# Substitutions in a nanobody against a bacterial toxin

Target, a bacterial toxin (possibly one domain): MEYFDWNEIKNSKLKREREIGFEQAVEAITSDNLIKVEKNPSKKYPNQHIYIININNYCYLVPFVKDDNKVFLKTIIPSRKATKKYIKNL

Starting nanobody, numbered sequentially: DVQLVESGGGLVQPGGSLRLSCAASGRISDDLRMGWFRQAPGKEREFIGAIIVAVDITYYALSEKGRFTISRDNSKNTLYLQMNSLRPEDTAVYYCAAERLGLEVRERGYDYWGQGTLVTVSS

Predicted starting complex, target first:
């Protein structure tokens, strides 16, 4: 997608280690699987935001930075806390 | 809780342009995702594109070839769809929709819909 970008070496590593890459994250972000967008609570990265997404009934955090309408995805982090909060009673 | 009203549809010749508006009212907050859809006679409703309000990020369906542009006027709670280089196959009822983010997975989805505005592209 012309609006989403990422580091390809990082993407390859994510696919090897977790079998989930940025392409799947974009599919979730642009579908019913986008749960929330929030500001990164980390004091180290005050201008960074986080997509919270659902992939196969598990939630992931996708930190990103925005420049105009372009989005750079940093990584994909599984989140037990978000899963418990947003995927209840299934 | 959110009301949406589309306007700007009508008859336009092939190659023409048209700008649709979607006026939003009610509980308007940054946790919305707002989108444009269309439905041609006898076809399923088709996603065009959306804007994520909290971060002002737009994206479009893969099938969209760059002829349509989504924008938003924050001061008037209005979403726009600019359509250029229109073709007869763009004839459809165009819908504005919104969904509130931050809900549990089973409660998510576009819950708020406008009445639609008809666009006819014909010679």
């Amino acid at each position: 997608m012309e609006y989403f970008d990422w580091n390809e070496i990082k993407n390859s590593k994510l696919k090897r280690e977790r079998e989930i890459g940025f392409e799947q994250a974009v599919e979730a972000i642009t579908s019913d699987n986008l749960i929330k967008v929030e500001k990164n609570p980390s004091k180290k990265y005050p201008n960074q935001h986080i997509y919270i997404i659902n992939i196969n009934n598990y939630c992931y955090l996708v930190p990103f930075v925005k420049d105009d309408n372009k989005v750079f995805l940093k990584t994909i982090i599984p989140s037990r806390k978000a899963t418990k909060k947003y995927i209840k009673n299934l | 809780d959110v009301q949406l009203v589309e306007s700007g549809g009508g008859l336009v010749q092939p190659g023409g342009s048209l700008r649709l508006s979607c006026a939003a009212s009610g509980r308007i907050s940054d946790d919305l995702r707002m989108g444009w859809f269309r439905q041609a006679p006898g076809k399923e409703r088709e996603f065009i594109g959306a804007i994520i309000v909290a971060v002002d990020i737009t994206y479009y369906a893969l099938s969209e070839k760059g002829r349509f542009t989504i924008s938003r006027d924050n001061s008037k709670n209005t979403l726009y769809l600019q359509m250029n280089s229109l073709r007869p196959e763009d004839t459809a009822v165009y819908y504005c929709a919104a969904e509130r983010l931050g809900l549990e997975v089973r409660e998510r989805g576009y819950d708020y819909w406008g009445q639609g505005t008809l666009v006819t592209v014909s010679s």

Every structure and binding effect described here is computed rather than measured.

## R33K

Problem: The binder's CDR1 Arg33 hydrogen-bonds to the target backbone at Ile29 and Ser31 and rests against Leu34. True or false: relative to the starting design, R33K is predicted to favor binding.

Solution: False; it is predicted to strongly disfavor binding. No reliable pose emerges, so contacts cannot explain why.

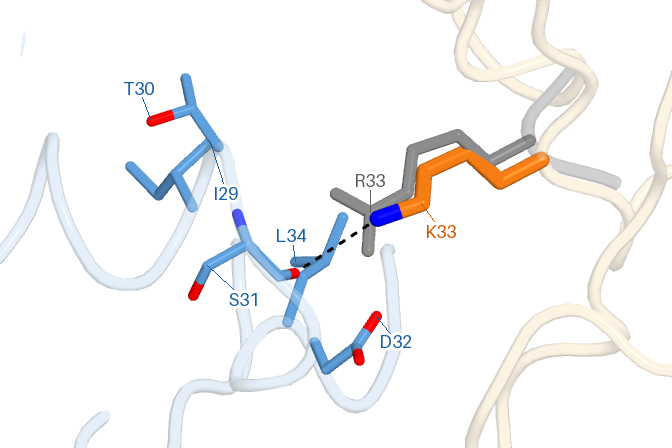
R33K, with the old side chain gray, the new one orange, and target residues, including Ile29, Ser31 and Leu34, blue. Here and below, any dashes link polar atoms that lie close in one sampled model; a bond that most other predictions lack is treated as absent in the text.

## V105W

Problem: The binder's CDR3 Val105 touches target Ile35, Asn54 and Ile87 and pairs backbones with Tyr86. Is V105W predicted to bind better or worse than the starting design?

Solution: Better, and it is carried forward. Tryptophan keeps those contacts and hydrogen-bonds to target Asn33 and the Asp32 backbone, although binder Arg108 loses its bond there. The larger ring probably covers this patch more fully.

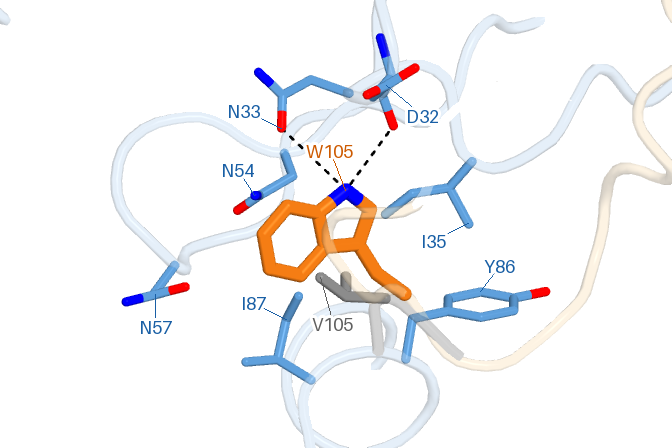
V105W beside target Asp32, Asn33, Ile35, Asn54 and Ile87.

## Y59Q/W105H

Problem: The binder's CDR2 Tyr59 leans on target Thr30, and its Trp105 covers the target's Ile35 patch. What happens to predicted binding with Y59Q/W105H?

Solution: It gets much weaker. The pose shifts, with glutamine bonding to the target's Ile29 backbone and histidine only grazing Lys84 through Lys88. Lost packing at either site could be responsible.

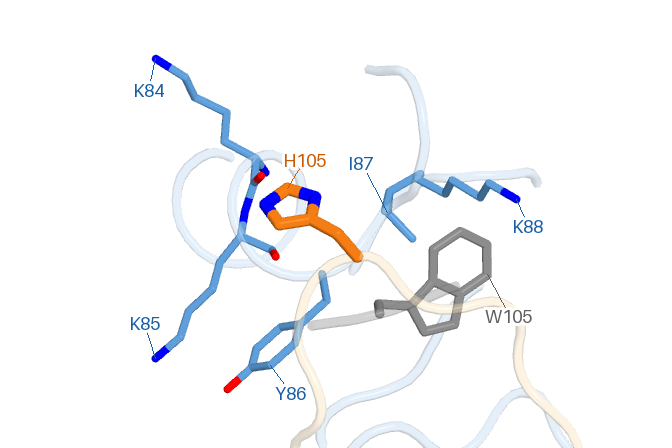
W105H near target Lys84 through Lys88, with the old binder laid onto the new pose.

## I57D/L101I/W105Y

Problem: The binder's CDR2 Ile57 meets target Phe64, Lys66 and Val71; in CDR3, Leu101 meets target Leu34 and Trp105 the Ile35 patch. True or false: I57D/L101I/W105Y improves predicted binding over the best design so far.

Solution: False; predicted binding falls sharply, with no dependable pose. Aspartate may suit its largely nonpolar surroundings poorly, but its effect is not isolated.

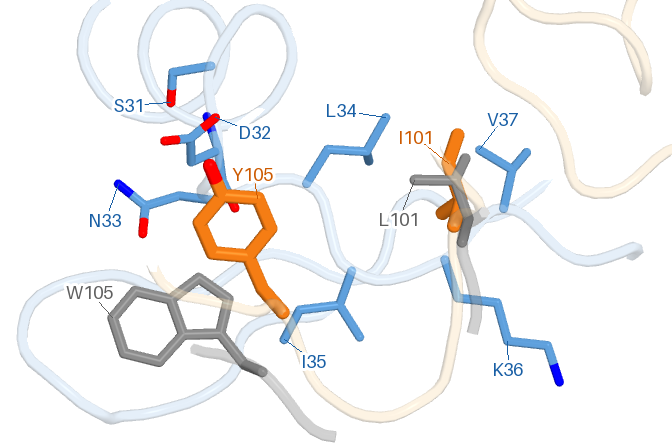
W105Y and L101I laid onto the earlier pose, near target Ser31 through Val37.

## G102S

Problem: The binder's CDR3 Gly102 shares a backbone hydrogen bond with target Ile35. Would G102S be expected to bind better or worse than the best design so far?

Solution: Far worse, without a trustworthy pose. Approaching the target strand may require glycine's small size or flexibility.

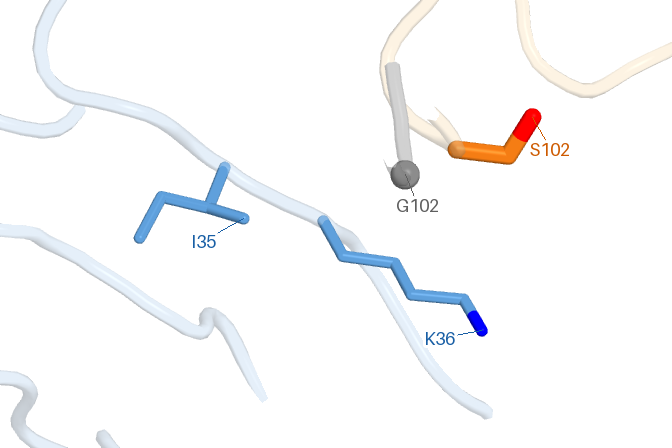
G102S beside target Ile35 and Lys36.

## W105V/D111H

Problem: Binder Trp105 spans target Asp32, Asn33 and the Ile35 patch, while Asp111 in CDR3 has no steady contact. What happens to predicted binding with W105V/D111H?

Solution: It is roughly unchanged, and the mutant is not kept. Valine retains the patch but not the bonds to target Asp32 and Asn33, and histidine makes no lasting contact. The substitutions could be offsetting each other.

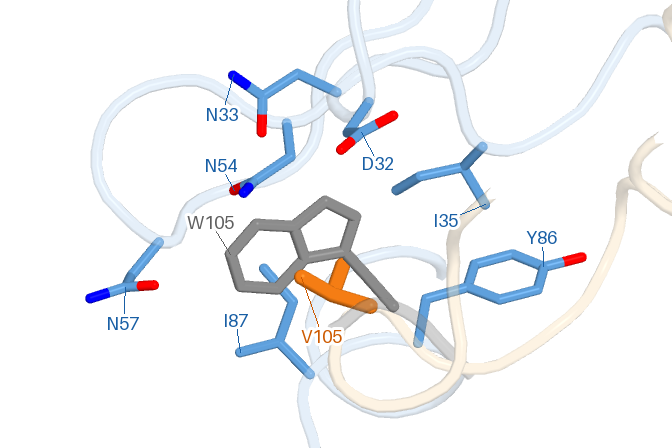
W105V beside target Asn33, Ile35, Asn54 and Ile87.

## I52L/Y59F/L101Y

Problem: Binder Ile52, in CDR2, and Leu101 both touch target Leu34; binder Tyr59 touches target Thr30. True or false: I52L/Y59F/L101Y is predicted to favor binding.

Solution: False; predicted binding is far poorer and the pose uncertain. Altered shapes around target Leu34 or the missing tyrosine hydroxyl might be responsible.

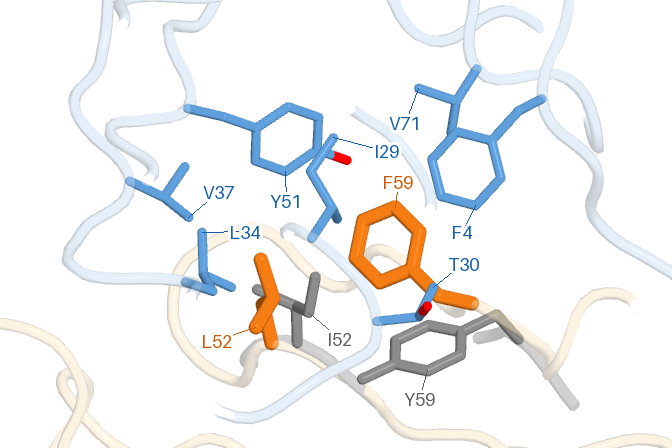
Y59F and I52L near target Thr30, Leu34 and Val37.

## I57T/L101F/R108K

Problem: Binder Ile57 lies against target Phe64, Lys66 and Val71, and Leu101 against target Leu34, while CDR3 Arg108 grazes target Asp32. Is I57T/L101F/R108K predicted to bind better or worse than the best design so far?

Solution: Much worse, with no credible placement. Added polarity at 57 and bulk at 101 are both plausible causes.

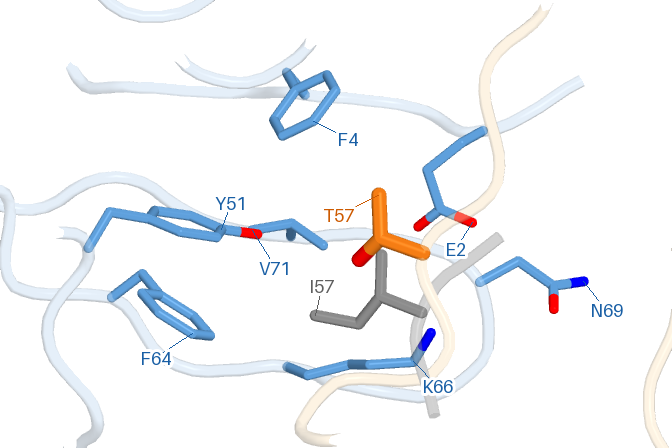
I57T near target Phe64, Lys66 and Val71.

## Y59T/L101G/R108S

Problem: Binder Tyr59, Leu101 and Arg108 respectively meet target Thr30, Leu34 and, faintly, Asp32. What happens to predicted binding with Y59T/L101G/R108S?

Solution: It weakens greatly, and the pose is unresolved. Each side chain shrinks, probably removing useful packing.

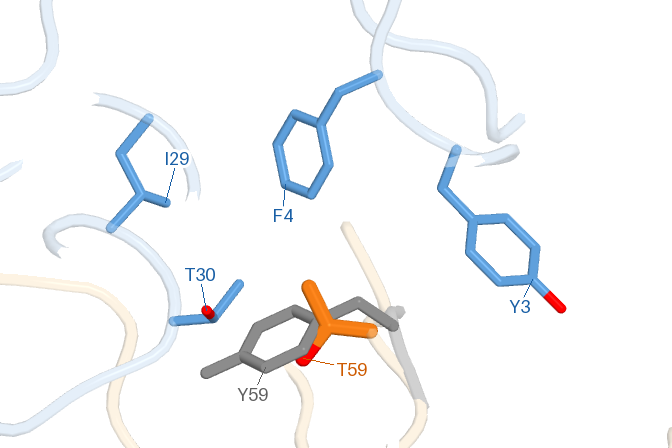
Y59T laid onto the earlier pose, near target Ile29 and Thr30.

## I57V/E99R

Problem: Binder Ile57 contacts target Phe64, Lys66 and Val71, while CDR3 Glu99 sits near the likewise negative target Asp32. True or false: I57V/E99R is predicted to favor binding.

Solution: True, and both substitutions are carried forward. Arginine lies against target Asp32, forming a salt bridge and bonding to its backbone; valine keeps target Lys66 and Val71. Turning repulsion into attraction is the likely gain, though neither substitution is tested alone.

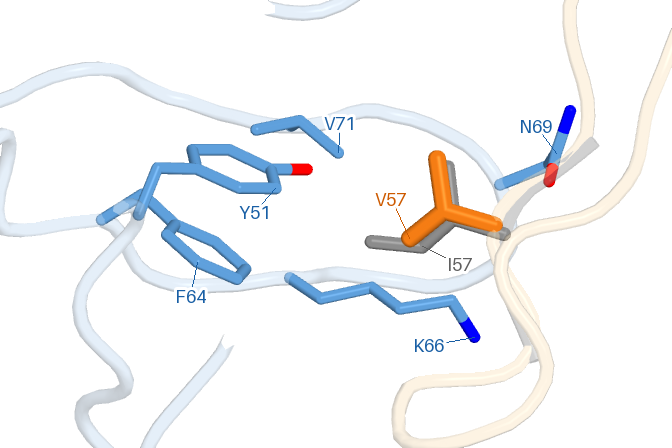
I57V near target Phe64, Lys66 and Val71.

## R33K/E104N/W105G

Problem: Binder Arg33 bonds to target Ile29 and Ser31; in CDR3, Glu104 touches target Lys88 and Trp105 covers the Ile35 patch. Is R33K/E104N/W105G predicted to bind better or worse than the best design so far?

Solution: Worse. Lysine preserves arginine's bonds, but asparagine and glycine make no stable contact, suggesting that the loss lies in CDR3.

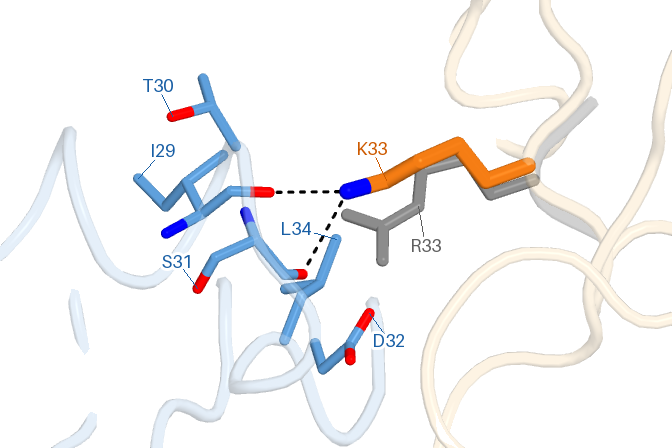
R33K beside target Ile29 and Ser31.

## W105K/E107R

Problem: Binder Trp105 rests on target Ile35, Asn54 and Ile87, and CDR3 Glu107 skims target Asp32. What happens to predicted binding with W105K/E107R?

Solution: It gets weaker. Neither new side chain engages steadily, although binder Leu103 now reaches target Ile35 and Asn54. Charged lysine is probably a poor replacement for a broad ring here.

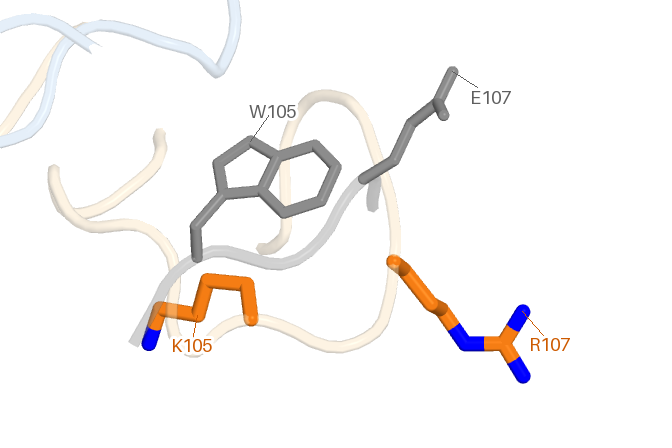
W105K and E107R, with the old binder laid onto the new pose and no target residue near enough to draw.

## W105V

Problem: Besides covering the Ile35 patch, binder Trp105 bonds to target Asp32 and Asn33. True or false: W105V alone improves predicted binding over the best design so far.

Solution: False; predicted binding drops steeply. Valine touches target Ile35, Tyr86 and Ile87 but lacks those bonds, and binder Arg99 loses some contact with target Asp32. Valine was tolerated alongside Glu99 and His111, so its cost seems to depend on context.

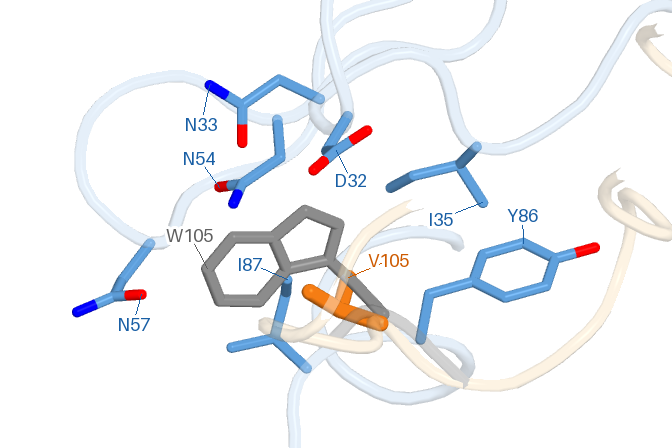
W105V beside target Asp32, Ile35, Tyr86 and Ile87.

## R33K/R106K/D111H

Problem: Binder Arg33 bonds to target Ile29 and Ser31; in CDR3, Arg106 brushes target Asp32 and Asp111 has no steady partner. Is R33K/R106K/D111H predicted to bind better or worse than the best design so far?

Solution: Better, and all three are carried forward. Lys33 keeps the backbone bonds, His111 stays unengaged, and Lys106 settles against target Ile87, bonding to its backbone. Binder Ala54, Leu101 and Leu103 gain packing, while Trp105 loses its bond to target Asp32. The benefit may be spread across the interface.

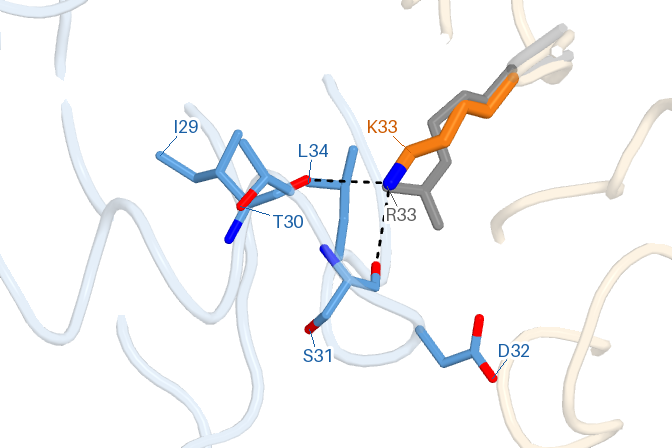
R33K near target Ile29, Ser31 and Leu34.

## V57T/Y59N

Problem: Binder Val57 touches target Lys66 and Val71, and binder Tyr59 touches target Thr30. What happens to predicted binding with V57T/Y59N?

Solution: It becomes far weaker, with no convincing pose. Both replacements are more polar, which probably undermines CDR2 packing.

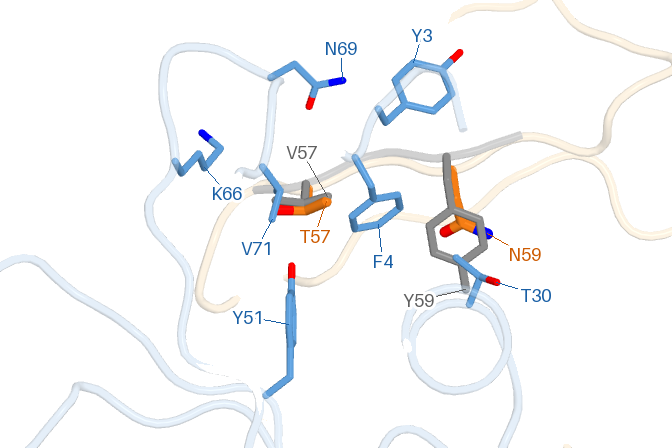
Y59N and V57T laid onto the earlier pose, near target Thr30, Lys66 and Val71.

## K33R

Problem: Binder Lys33 bonds to the target backbone at Ile29 and Ser31. True or false: K33R is predicted to favor binding.

Solution: False; it is predicted to disfavor binding. Arginine makes the same bonds, but packing rearranges elsewhere, with binder Trp105 leaving target Ile35. Lysine is thus preferred here, unlike in the starting design, a reversal the local contacts do not explain.

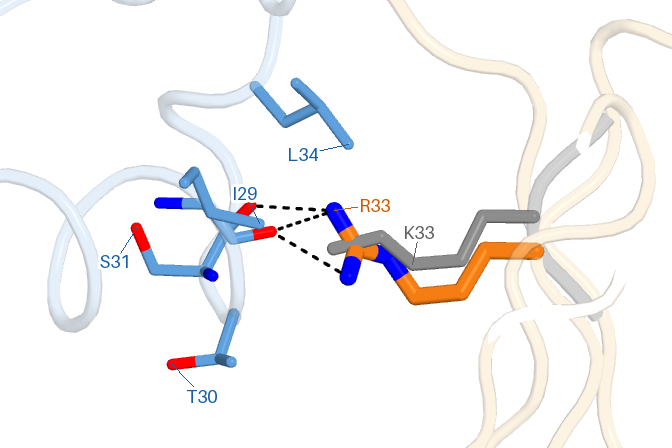
K33R beside target Ile29 and Ser31.

## V57T/W105G/E107Y

Problem: Binder Val57 meets target Lys66 and Val71, Trp105 covers target Ile35, Asn54, Tyr86 and Ile87, and binder Glu107 lacks a stable contact. Is V57T/W105G/E107Y predicted to bind better or worse than the best design so far?

Solution: Far worse. Threonine touches target Phe4 and Val71, glycine and tyrosine find no steady partner, and binder Lys106 loses its hydrogen bond. Removing the tryptophan ring probably contributes.

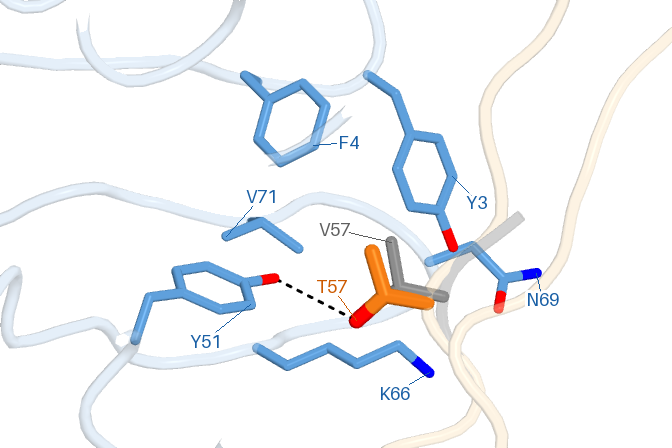
V57T near target Phe4, Lys66 and Val71.

## R99K/G109T

Problem: In the binder's CDR3, Arg99 lies against target Asp32 in a salt bridge, and the Gly109 backbone bonds to the same residue. What happens to predicted binding with R99K/G109T?

Solution: It weakens sharply. Lysine keeps the salt bridge without the packing, and threonine only grazes target Asp32. Charge alone appears insufficient, though either substitution could be responsible.

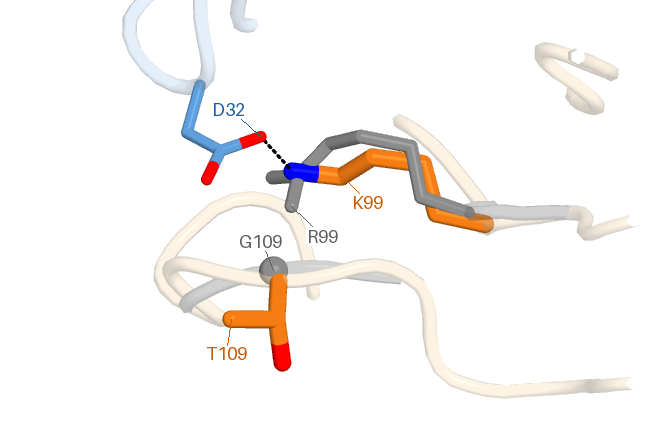
R99K and G109T beside target Asp32.

## V105W/I57V/E99R/R33K/R106K/D111H

The best design overall carries these substitutions. It has a confidently modelled interface and is predicted to bind far better than the start.

Final sequence: DVQLVESGGGLVQPGGSLRLSCAASGRISDDLKMGWFRQAPGKEREFIGAIIVAVDVTYYALSEKGRFTISRDNSKNTLYLQMNSLRPEDTAVYYCAARRLGLEWKERGYHYWGQGTLVTVSS

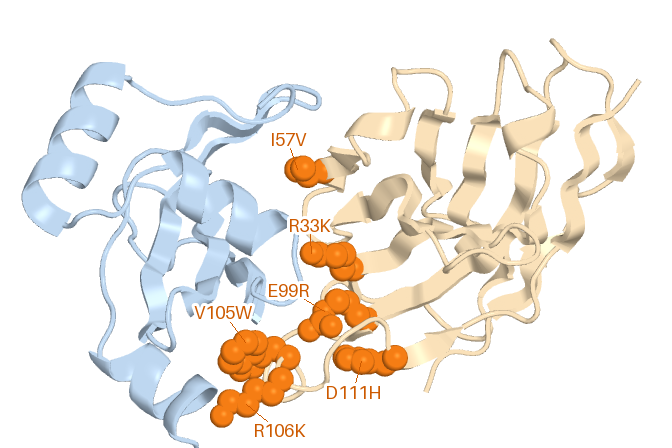
The final complex, target pale blue and binder pale orange, with substituted side chains as orange spheres.

The predictions favor a binder whose CDR3 places tryptophan at 105 over target Ile35, Asn54, Tyr86 and Ile87, and glycine at 102 against the Ile35 backbone. Evidence from combined substitutions also supports arginine at 99 and glycine at 109 around target Asp32, and lysine at 106 beside target Ile87. Binder position 33 supplies hydrogen bonds to the target backbone, with lysine or arginine preferred according to context.

Around these, the favored designs keep aliphatic Ile52, Val57 and Leu101 and aromatic Tyr59 for packing. The predictions discourage smaller or charged residues at 105 and serine at 102. Less certainly, they also discourage an acid facing target Asp32, polar replacements at 57 or 59, and reshaping binder Leu101.